# Side-chain replacements in a minibinder against a Micrococcaceae DUF892 family protein

The target is a DUF892 family protein from Micrococcaceae.

Target sequence: MSTPQNQTPRPASIPDPHVNVDPDLSADPTPVSGEERSAADSALDRETLEDYLNQHLLGSRSGVKMFRTAADTWEGTPYAQRLVKLAEDVAADQRSLEELIARLGMKTPALQEAVGQVAEVAGRLNPVNLTRSKGNGWTQVELDLLQGALQAKAAMWDVLAELADHTPELDRAEMERLYKVAQDQQAEVQKISEETLSTRFLGGTD

Starting binder sequence: MSEEARRERREIKRLFRELTGLDPEDEPVLFQLFEYALAKNFKRHPDATPEQRREVGSAAYRVMFGEN

Backbone model:
């Protein structure tokens, strides 16, 4: 009884029948009322897709920054070059998304301005002392952010692969390839997390 | 989704709003990143206090948006 579908997809590959276990979404705004359905009267809802892709483009800027920061943080370790490569690959995937958005004839709002607005708002509305948040290295939660970014990217490519059956502007094989690449990137971050586990918990665990 | 998972998600949404000033519905991809990391941390540390959970959220915020 899956009632998912926030946005479009249903990337079948995510979990068993459905990743989302929100069965209470009796009024899930996703299948969102008639609006998405009316636009998809068997046709692609381009406005919803445009918003979805631009949200992912914005998130990818944070992702690129996070990977670059991780590579800097772990400079001089065996992990630095692997994180540099991940950052380069994630940045390349961001450019692929930009190119896809342009190929679809869609707009890309000023990404840099949008990210700047987010940072400015967060700074003004968060009076918490951010300088107290932590130690020198990355904690497990910070590594998990890297995986979360890659998981979100993978989900996007999986949605696009499914949509390729409905629009010739999308190349299913390319979307599936990008999906697999994102999964491999997430697995690489997982390996780094596992390889660094002992230094985080065995040396500093009580 | 279990009731425990729903409570956790509400807490993570609250932290996201408090720390970023943004609504999860307006920034779903940024929230997805935040939620992914916090949910994993909260499962690893079920005895964490609310203050400890806020500190985890602050660390995630700093990496996502803030100063390096």
């Amino acid at each position: 009884m899956s009632t998912p579908q926030n946005q479009t997809p249903r990337p079948a590959s995510i979990p068993d029948p459905h990743v989302n276990v929100d069965p209470d979404l009796s009024a899930d705004p996703t299948p969102v009322s008639g609006e998405e359905r009316s636009a998809a009267d068997s046709a692609l809802d381009r406005e919803t897709l445009e918003d979805y892709l631009n949200q992912h483009l914005l998130g990818s800027r944070s992702g690129v920054k996070m990977f670059r920061t991780a590579a800097d943080t772990w400079e001089g370790t065996p992990y630095a070059q692997r994180l540099v490569k991940l950052a380069e690959d994630v940045a390349a995937d961001q450019r692929s998304l930009e190119e896809l958005i342009a190929r679809l004839g869609m707009k890309t709002p000023a990404l840099q301005e949008a990210v700047g607005q987010v940072a400015e708002v967060a700074g003004r509305l968060n009076p918490v002392n951010l300088t107290r948040s932590k130690g020198n290295g990355w904690t497990q939660v910070e590594l998990d952010l890297l995986q979360g970014a890659l998981q979100a990217k993978a989900a996007m490519w999986d949605v696009l692969a499914e949509l390729a059956d409905h629009t010739p502007e999308l190349d299913r094989a390319e979307m599936e390839r990008l999906y697999k690449v994102a999964q491999d990137q997430q697995a690489e971050v997982q390996k780094i997390s596992e390889e660094t586990l002992s230094t985080r918990f065995l040396g500093g665990t009580d | 989704m279990s009731e425990e998972a729903r409570r956790e998600r509400r807490e993570i949404k609250r932290l996201f709003r408090e720390l970023t000033g943004l609504d999860p519905e307006d920034e779903p991809v940024l929230f997805q990143l935040f939620e992914y990391a916090l949910a994993k941390n909260f499962k690893r540390h079920p005895d964490a206090t609310p203050e400890q959970r806020r500190e985890v959220g602050s660390a995630a915020y700093r990496v996502m948006f803030g100063e390096n």

Every structure and every effect on binding described here comes from computation, not experiment.

## 1. Leu38 to Lys

The first design replaces Leu38, in the binder's second helix, with Lys. The leucine has no stable contact with the target. The model predicts greatly impaired binding, so the starting binder remains the parent sequence, the one on which the next design is built. The variant cannot be placed reliably on the target. Leu38 may support the binder's own hydrophobic core, where a charge would be costly.

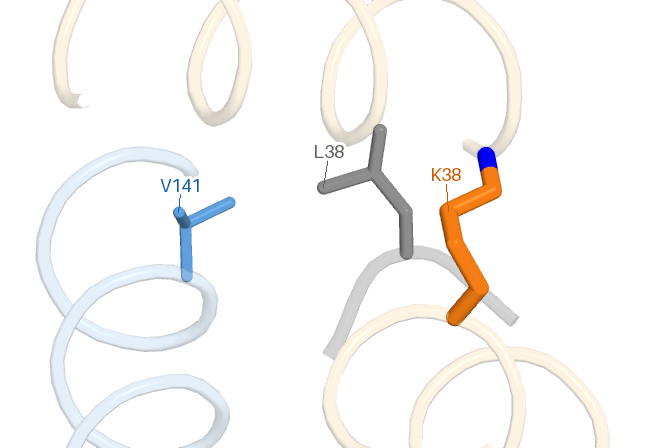
Binder Leu38 to Lys near target Val141, with the old side chain gray, the new one orange and target residues blue. Here and below, any dashes link polar atoms that lie close in one sampled model; a bond that most other predictions lack is treated as absent in the text.

## 2. Val63 to Ile

Val63, in the binder's third helix, rests against target Met66, Glu142 and Leu145. The Ile variant is predicted to bind more avidly than the parent sequence, and it is carried forward. Ile63 keeps these partners and also reaches target Val141, while the binder moves and its Gly66 loses a backbone hydrogen bond to target Lys65. The extra carbon probably fills this largely nonpolar site more completely.

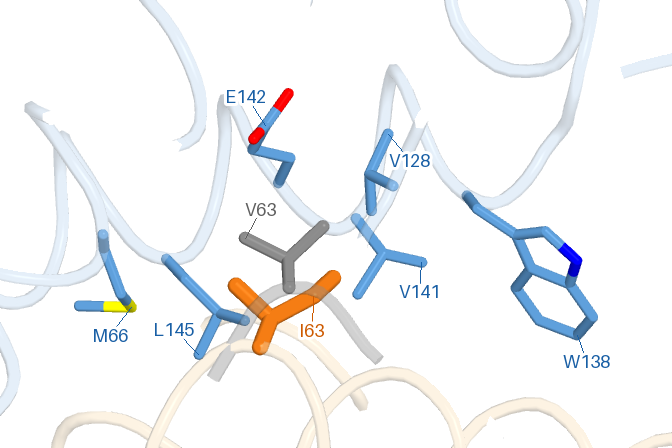
Binder Val63 to Ile among target Met66, Val141, Glu142 and Leu145.

## 3. Glu27 to Asn and Phe65 to Leu

Binder Glu27, a loop residue that grazes target Gln55 and Leu58, becomes Asn, and Phe65, a third-helix residue without a consistent target partner, becomes Leu. In the calculation, the pair appears to boost binding greatly, and both enter the parent sequence. Asn27 remains peripheral, whereas Leu65 meets target Val118 and Ala122, and the repositioned binder forms a backbone hydrogen bond from Gly66 to target Thr69. Either the new packing or the removal of a negative charge could be responsible; this design cannot separate them.

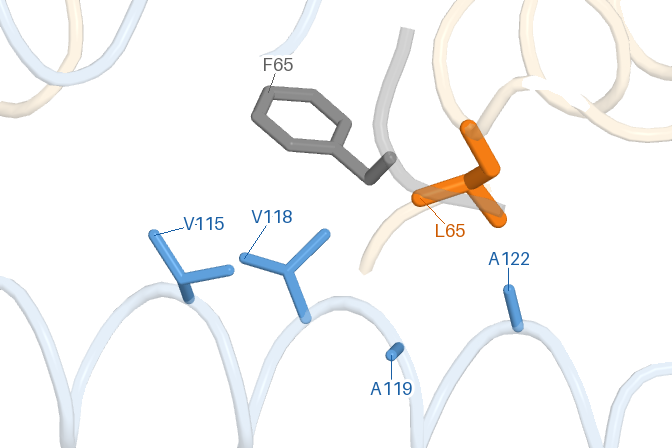
Binder Phe65 to Leu beside target Val115, Val118, Ala119 and Ala122.

## 4. Glu35 to Tyr

Tyr replaces Glu35, a residue of the binder's second helix with no lasting target contact. The predicted effect on binding is neutral, and the parent sequence stands. Although the binder shifts, the tyrosine also finds no regular partner, which may explain the indifference.

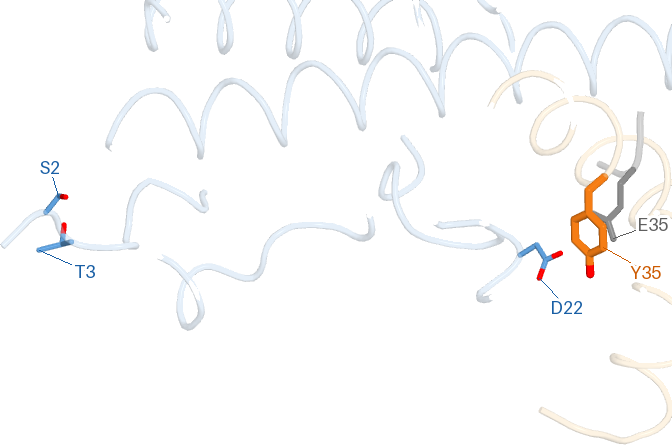
Binder Glu35 to Tyr, shown with target Ser2, Thr3 and Asp22.

## 5. Val29 to Ala and Tyr36 to Ile

Two replacements alter the binder's second helix. Val29, which touches target Gln55 and His56, becomes Ala, and Tyr36, which lies across target Asp144, Gln147, Gly148 and Gln151, becomes Ile. Binding is expected to be far looser than for the parent sequence, and neither is kept. No dependable arrangement of the complex emerges. Both side chains shrink, so lost packing is a plausible cause, though neither can be singled out.

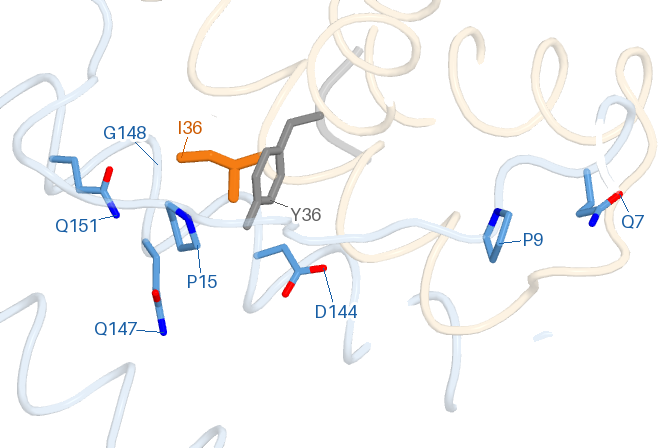
Binder Tyr36 to Ile with target Asp144, Gln147, Gly148 and Gln151.

## 6. Ile63 to Arg and Glu67 to Arg

Arginine replaces both binder Ile63, seated against target Met66, Glu142 and Leu145, and binder Glu67, which brushes target Thr69 from the terminal loop. The computed verdict is sharply reduced binding, and the design is set aside. In the shifted complex, Arg63 forms a salt bridge with target Glu142, hydrogen-bonds to the Gly137 backbone and touches Trp138 and Leu145, while Arg67 stays marginal. Binder positions 63 and 64 both lose target Met66. The new polar contacts may fail to repay that lost packing, although Arg67 could also contribute.

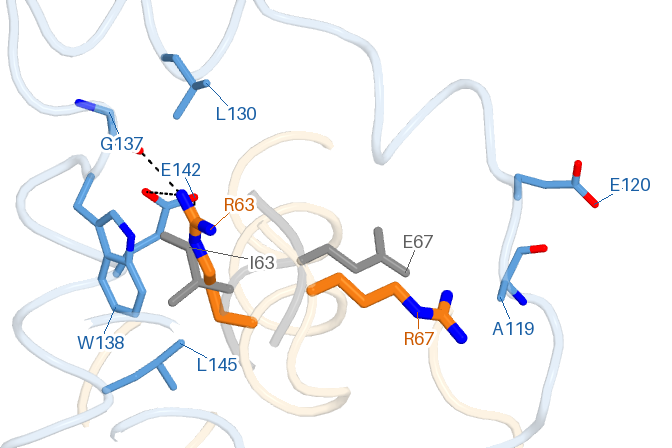
Binder Ile63 to Arg and Glu67 to Arg with target Gly137, Trp138, Glu142 and Leu145.

## 7. Ile63 to His

Here binder Ile63 alone changes, bringing His to the site formed by target Met66, Glu142 and Leu145. The model reports severely impaired binding, so isoleucine stays. His63 retains those neighbours and adds target Thr69, and as the binder moves, its Gly66 backbone hydrogen bond switches from target Thr69 to Lys65. The contacts alone do not explain the loss, but a flat, polar ring may suit methionine and leucine less well than an aliphatic group does.

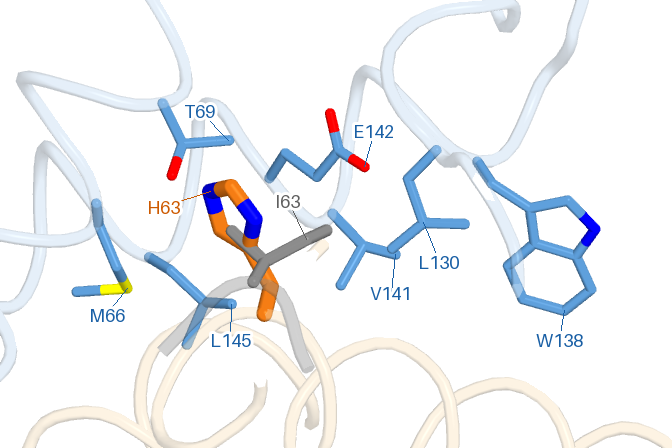
Binder Ile63 to His among target Met66, Thr69, Glu142 and Leu145.

## 8. Arg9 to Trp

Arg9, in the binder's first helix, has no persistent target contact. The Trp variant is predicted to bind far less avidly than the parent sequence and is dropped. Trp9 gains no stable partner, yet the binder shifts and its Met64 parts from target Met66. The cause is unclear and may be an indirect effect on the binder's fold.

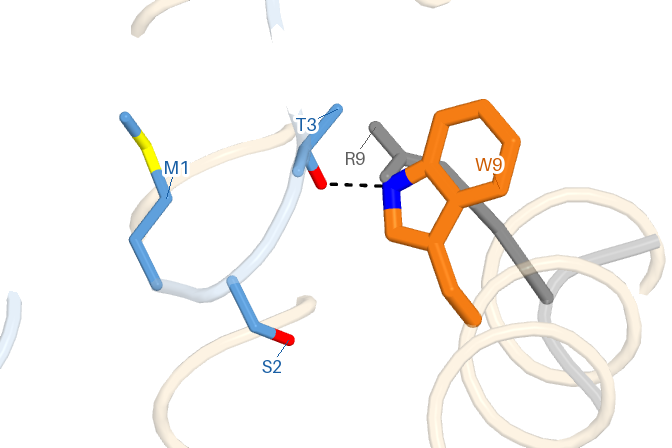
Binder Arg9 to Trp, shown with target Met1, Ser2 and Thr3.

## 9. Leu33 to Ile

Ile replaces Leu33, which sits on target Gly148 and Ala149 from the binder's second helix. By computation, this appears to strengthen binding, and the design becomes the parent sequence. Ile33 keeps both contacts and adds target Leu145, which binder Ala60 now also touches. The accompanying shift costs binder Gly66 its backbone hydrogen bond to target Thr69. Since the two side chains are isomers, the gain probably reflects shape, with branching nearer the backbone fitting this shallow surface better.

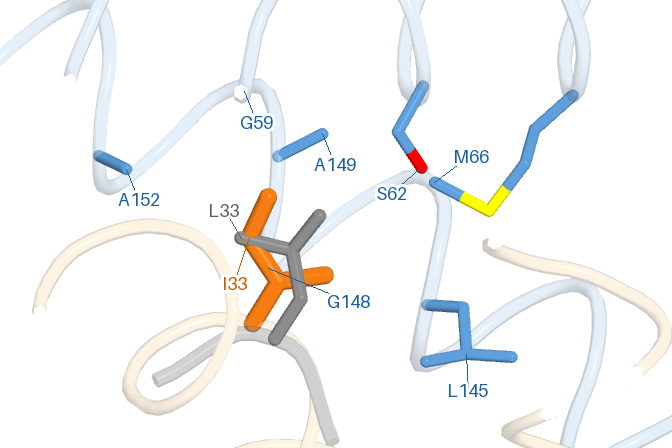
Binder Leu33 to Ile facing target Leu145, Gly148, Ala149 and Ala152.

## 10. Glu67 to His

Binder Glu67, which now only skims target Lys65, Ala119, Ala122 and Gly123, becomes His. The modelled effect on binding is neutral, and Glu67 is retained. The histidine leans on target Arg124, but a contact from a presumably flexible tail may be worth little.

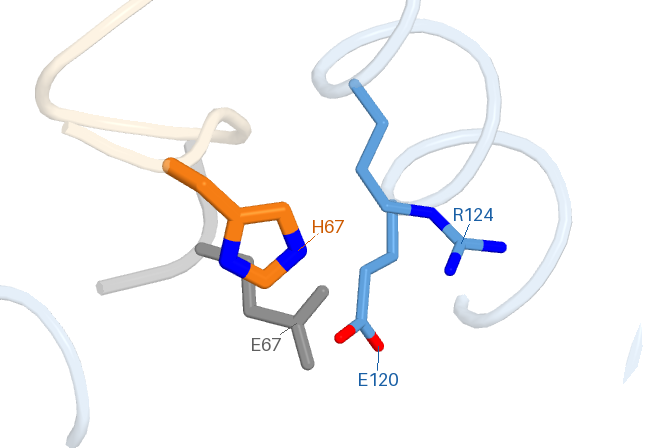
Binder Glu67 to His near target Glu120 and Arg124, with the old binder superimposed on the new pose.

## 11. Ala37 to Arg and Glu67 to Ala

Binder Ala37, in the second helix against target Asp144 and Leu145, becomes Arg, and the lightly engaged binder Glu67 becomes Ala. The prediction is much looser binding than for the parent sequence, and both are discarded. The model finds no trustworthy placement for this binder. Crowding by arginine in a space suited to alanine is the likelier cause, although the replacements are not tested separately.

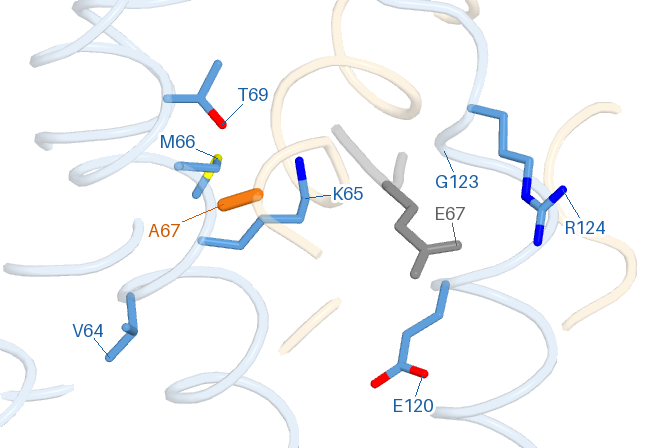
Binder Glu67 to Ala near target Lys65, Thr69, Gly123 and Arg124, with the variant superimposed on the earlier design's pose.

## 12. Arg62 to Tyr

Tyr replaces Arg62, which reaches from the binder's third helix to Pro127 in a target loop. The computed verdict is essentially unchanged binding, so Arg62 remains. Tyr62 lies against target Leu130 instead, and binder Lys40 gains a salt bridge with target Asp144. The exchanged contacts seem to be of similar value.

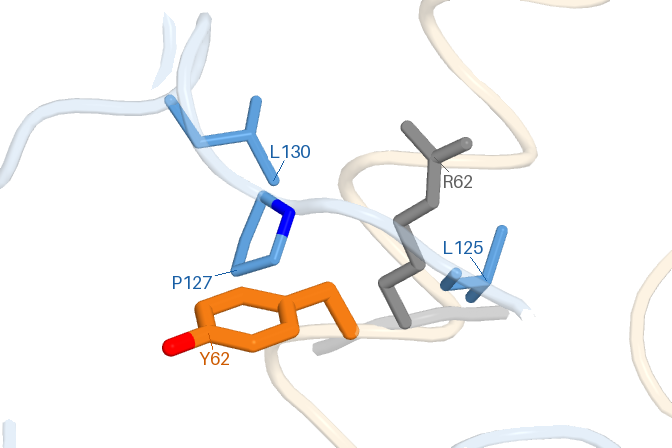
Binder Arg62 to Tyr beside target Leu125, Pro127 and Leu130.

## 13. Arg44 to Ser

Arg44, in the binder's second helix, touches target Gln140 and forms a salt bridge with target Asp144. For its replacement by Ser, the model predicts practically unaltered binding, and the parent sequence is kept. Serine loses both interactions, but binder Lys40 now pairs with Asp144, which probably compensates.

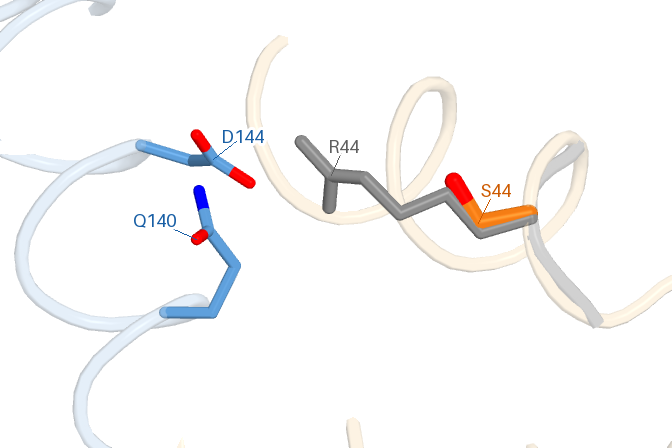
Binder Arg44 to Ser opposite target Gln140 and Asp144.

## 14. Glu67 to Gln

Binder Glu67, at the fringe of target Lys65, Ala119, Ala122 and Gly123, becomes the uncharged Gln. This variant is expected to bind about as well as the parent sequence and is not adopted. Gln67 merely grazes target Ala119, and binder Gly66 regains its backbone hydrogen bond to target Thr69. As with histidine, the result suggests that the charge here matters little.

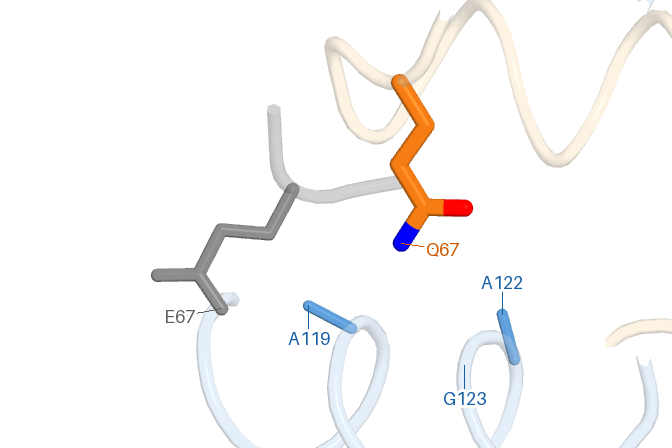
Binder Glu67 to Gln near target Ala119, Ala122 and Gly123, with the old binder superimposed on the new pose.

## 15. Leu65 to Phe

Binder Leu65, by now in only faint contact with target Lys65 and Ala122, reverts to Phe. In the model the replacement appears neutral, and leucine is kept. Phe65 meets target Val118, and binder Ile33 adds target Gly59. This tolerance points to Asn27 as the source of the gain in design 3, although the intervening Ile33 replacement leaves that inference uncertain.

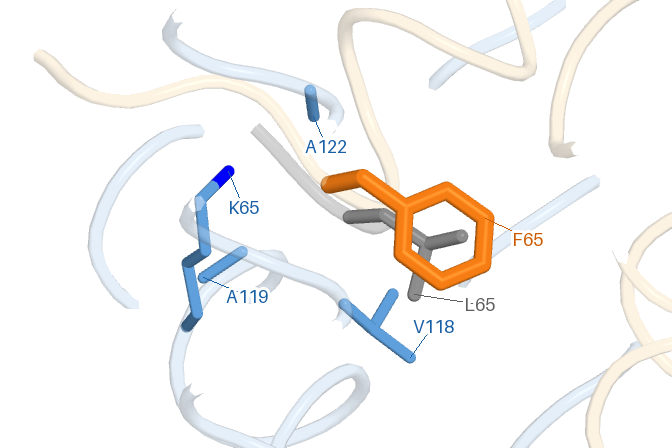
Binder Leu65 to Phe beside target Lys65, Val118, Ala119 and Ala122.

## What the predictions favor

Design 9 ranks highest, with far better predicted binding than the starting binder and a confidently modelled interface. It combines Glu27 to Asn, Leu33 to Ile, Val63 to Ile and Phe65 to Leu.

Final binder sequence: MSEEARRERREIKRLFRELTGLDPEDNPVLFQIFEYALAKNFKRHPDATPEQRREVGSAAYRIMLGEN

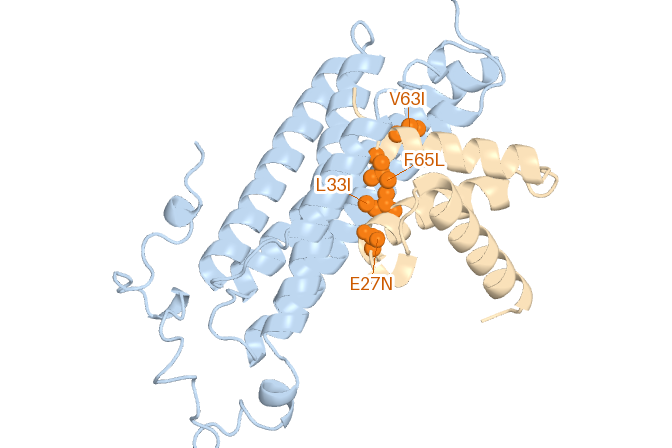
The whole final complex, with the target pale blue, the binder pale orange and side chains that differ from the start as orange spheres.

The predictions favor a compact nonpolar centre around target Met66, Leu145, Gly148 and Ala149, with isoleucine at binder positions 33 and 63 alongside Ala37, Ala60 and Met64. They also favor keeping binder Val29 against target Gln55 and His56, the broad Tyr36 ring across the target helix bearing Gly148, and probably a neutral Asn27. Target Asp144 can apparently take its positive partner from either binder Lys40 or Arg44. Binder positions 35, 62, 65 and 67 tolerate the single replacements tried.

The predictions argue against polar or charged residues at binder position 63 and, on the weaker evidence of paired replacements, against bulk at 37 or smaller side chains at 29 and 36. They also disfavor Lys at 38 and Trp at 9, even though the original residues there make no stable contact with the target.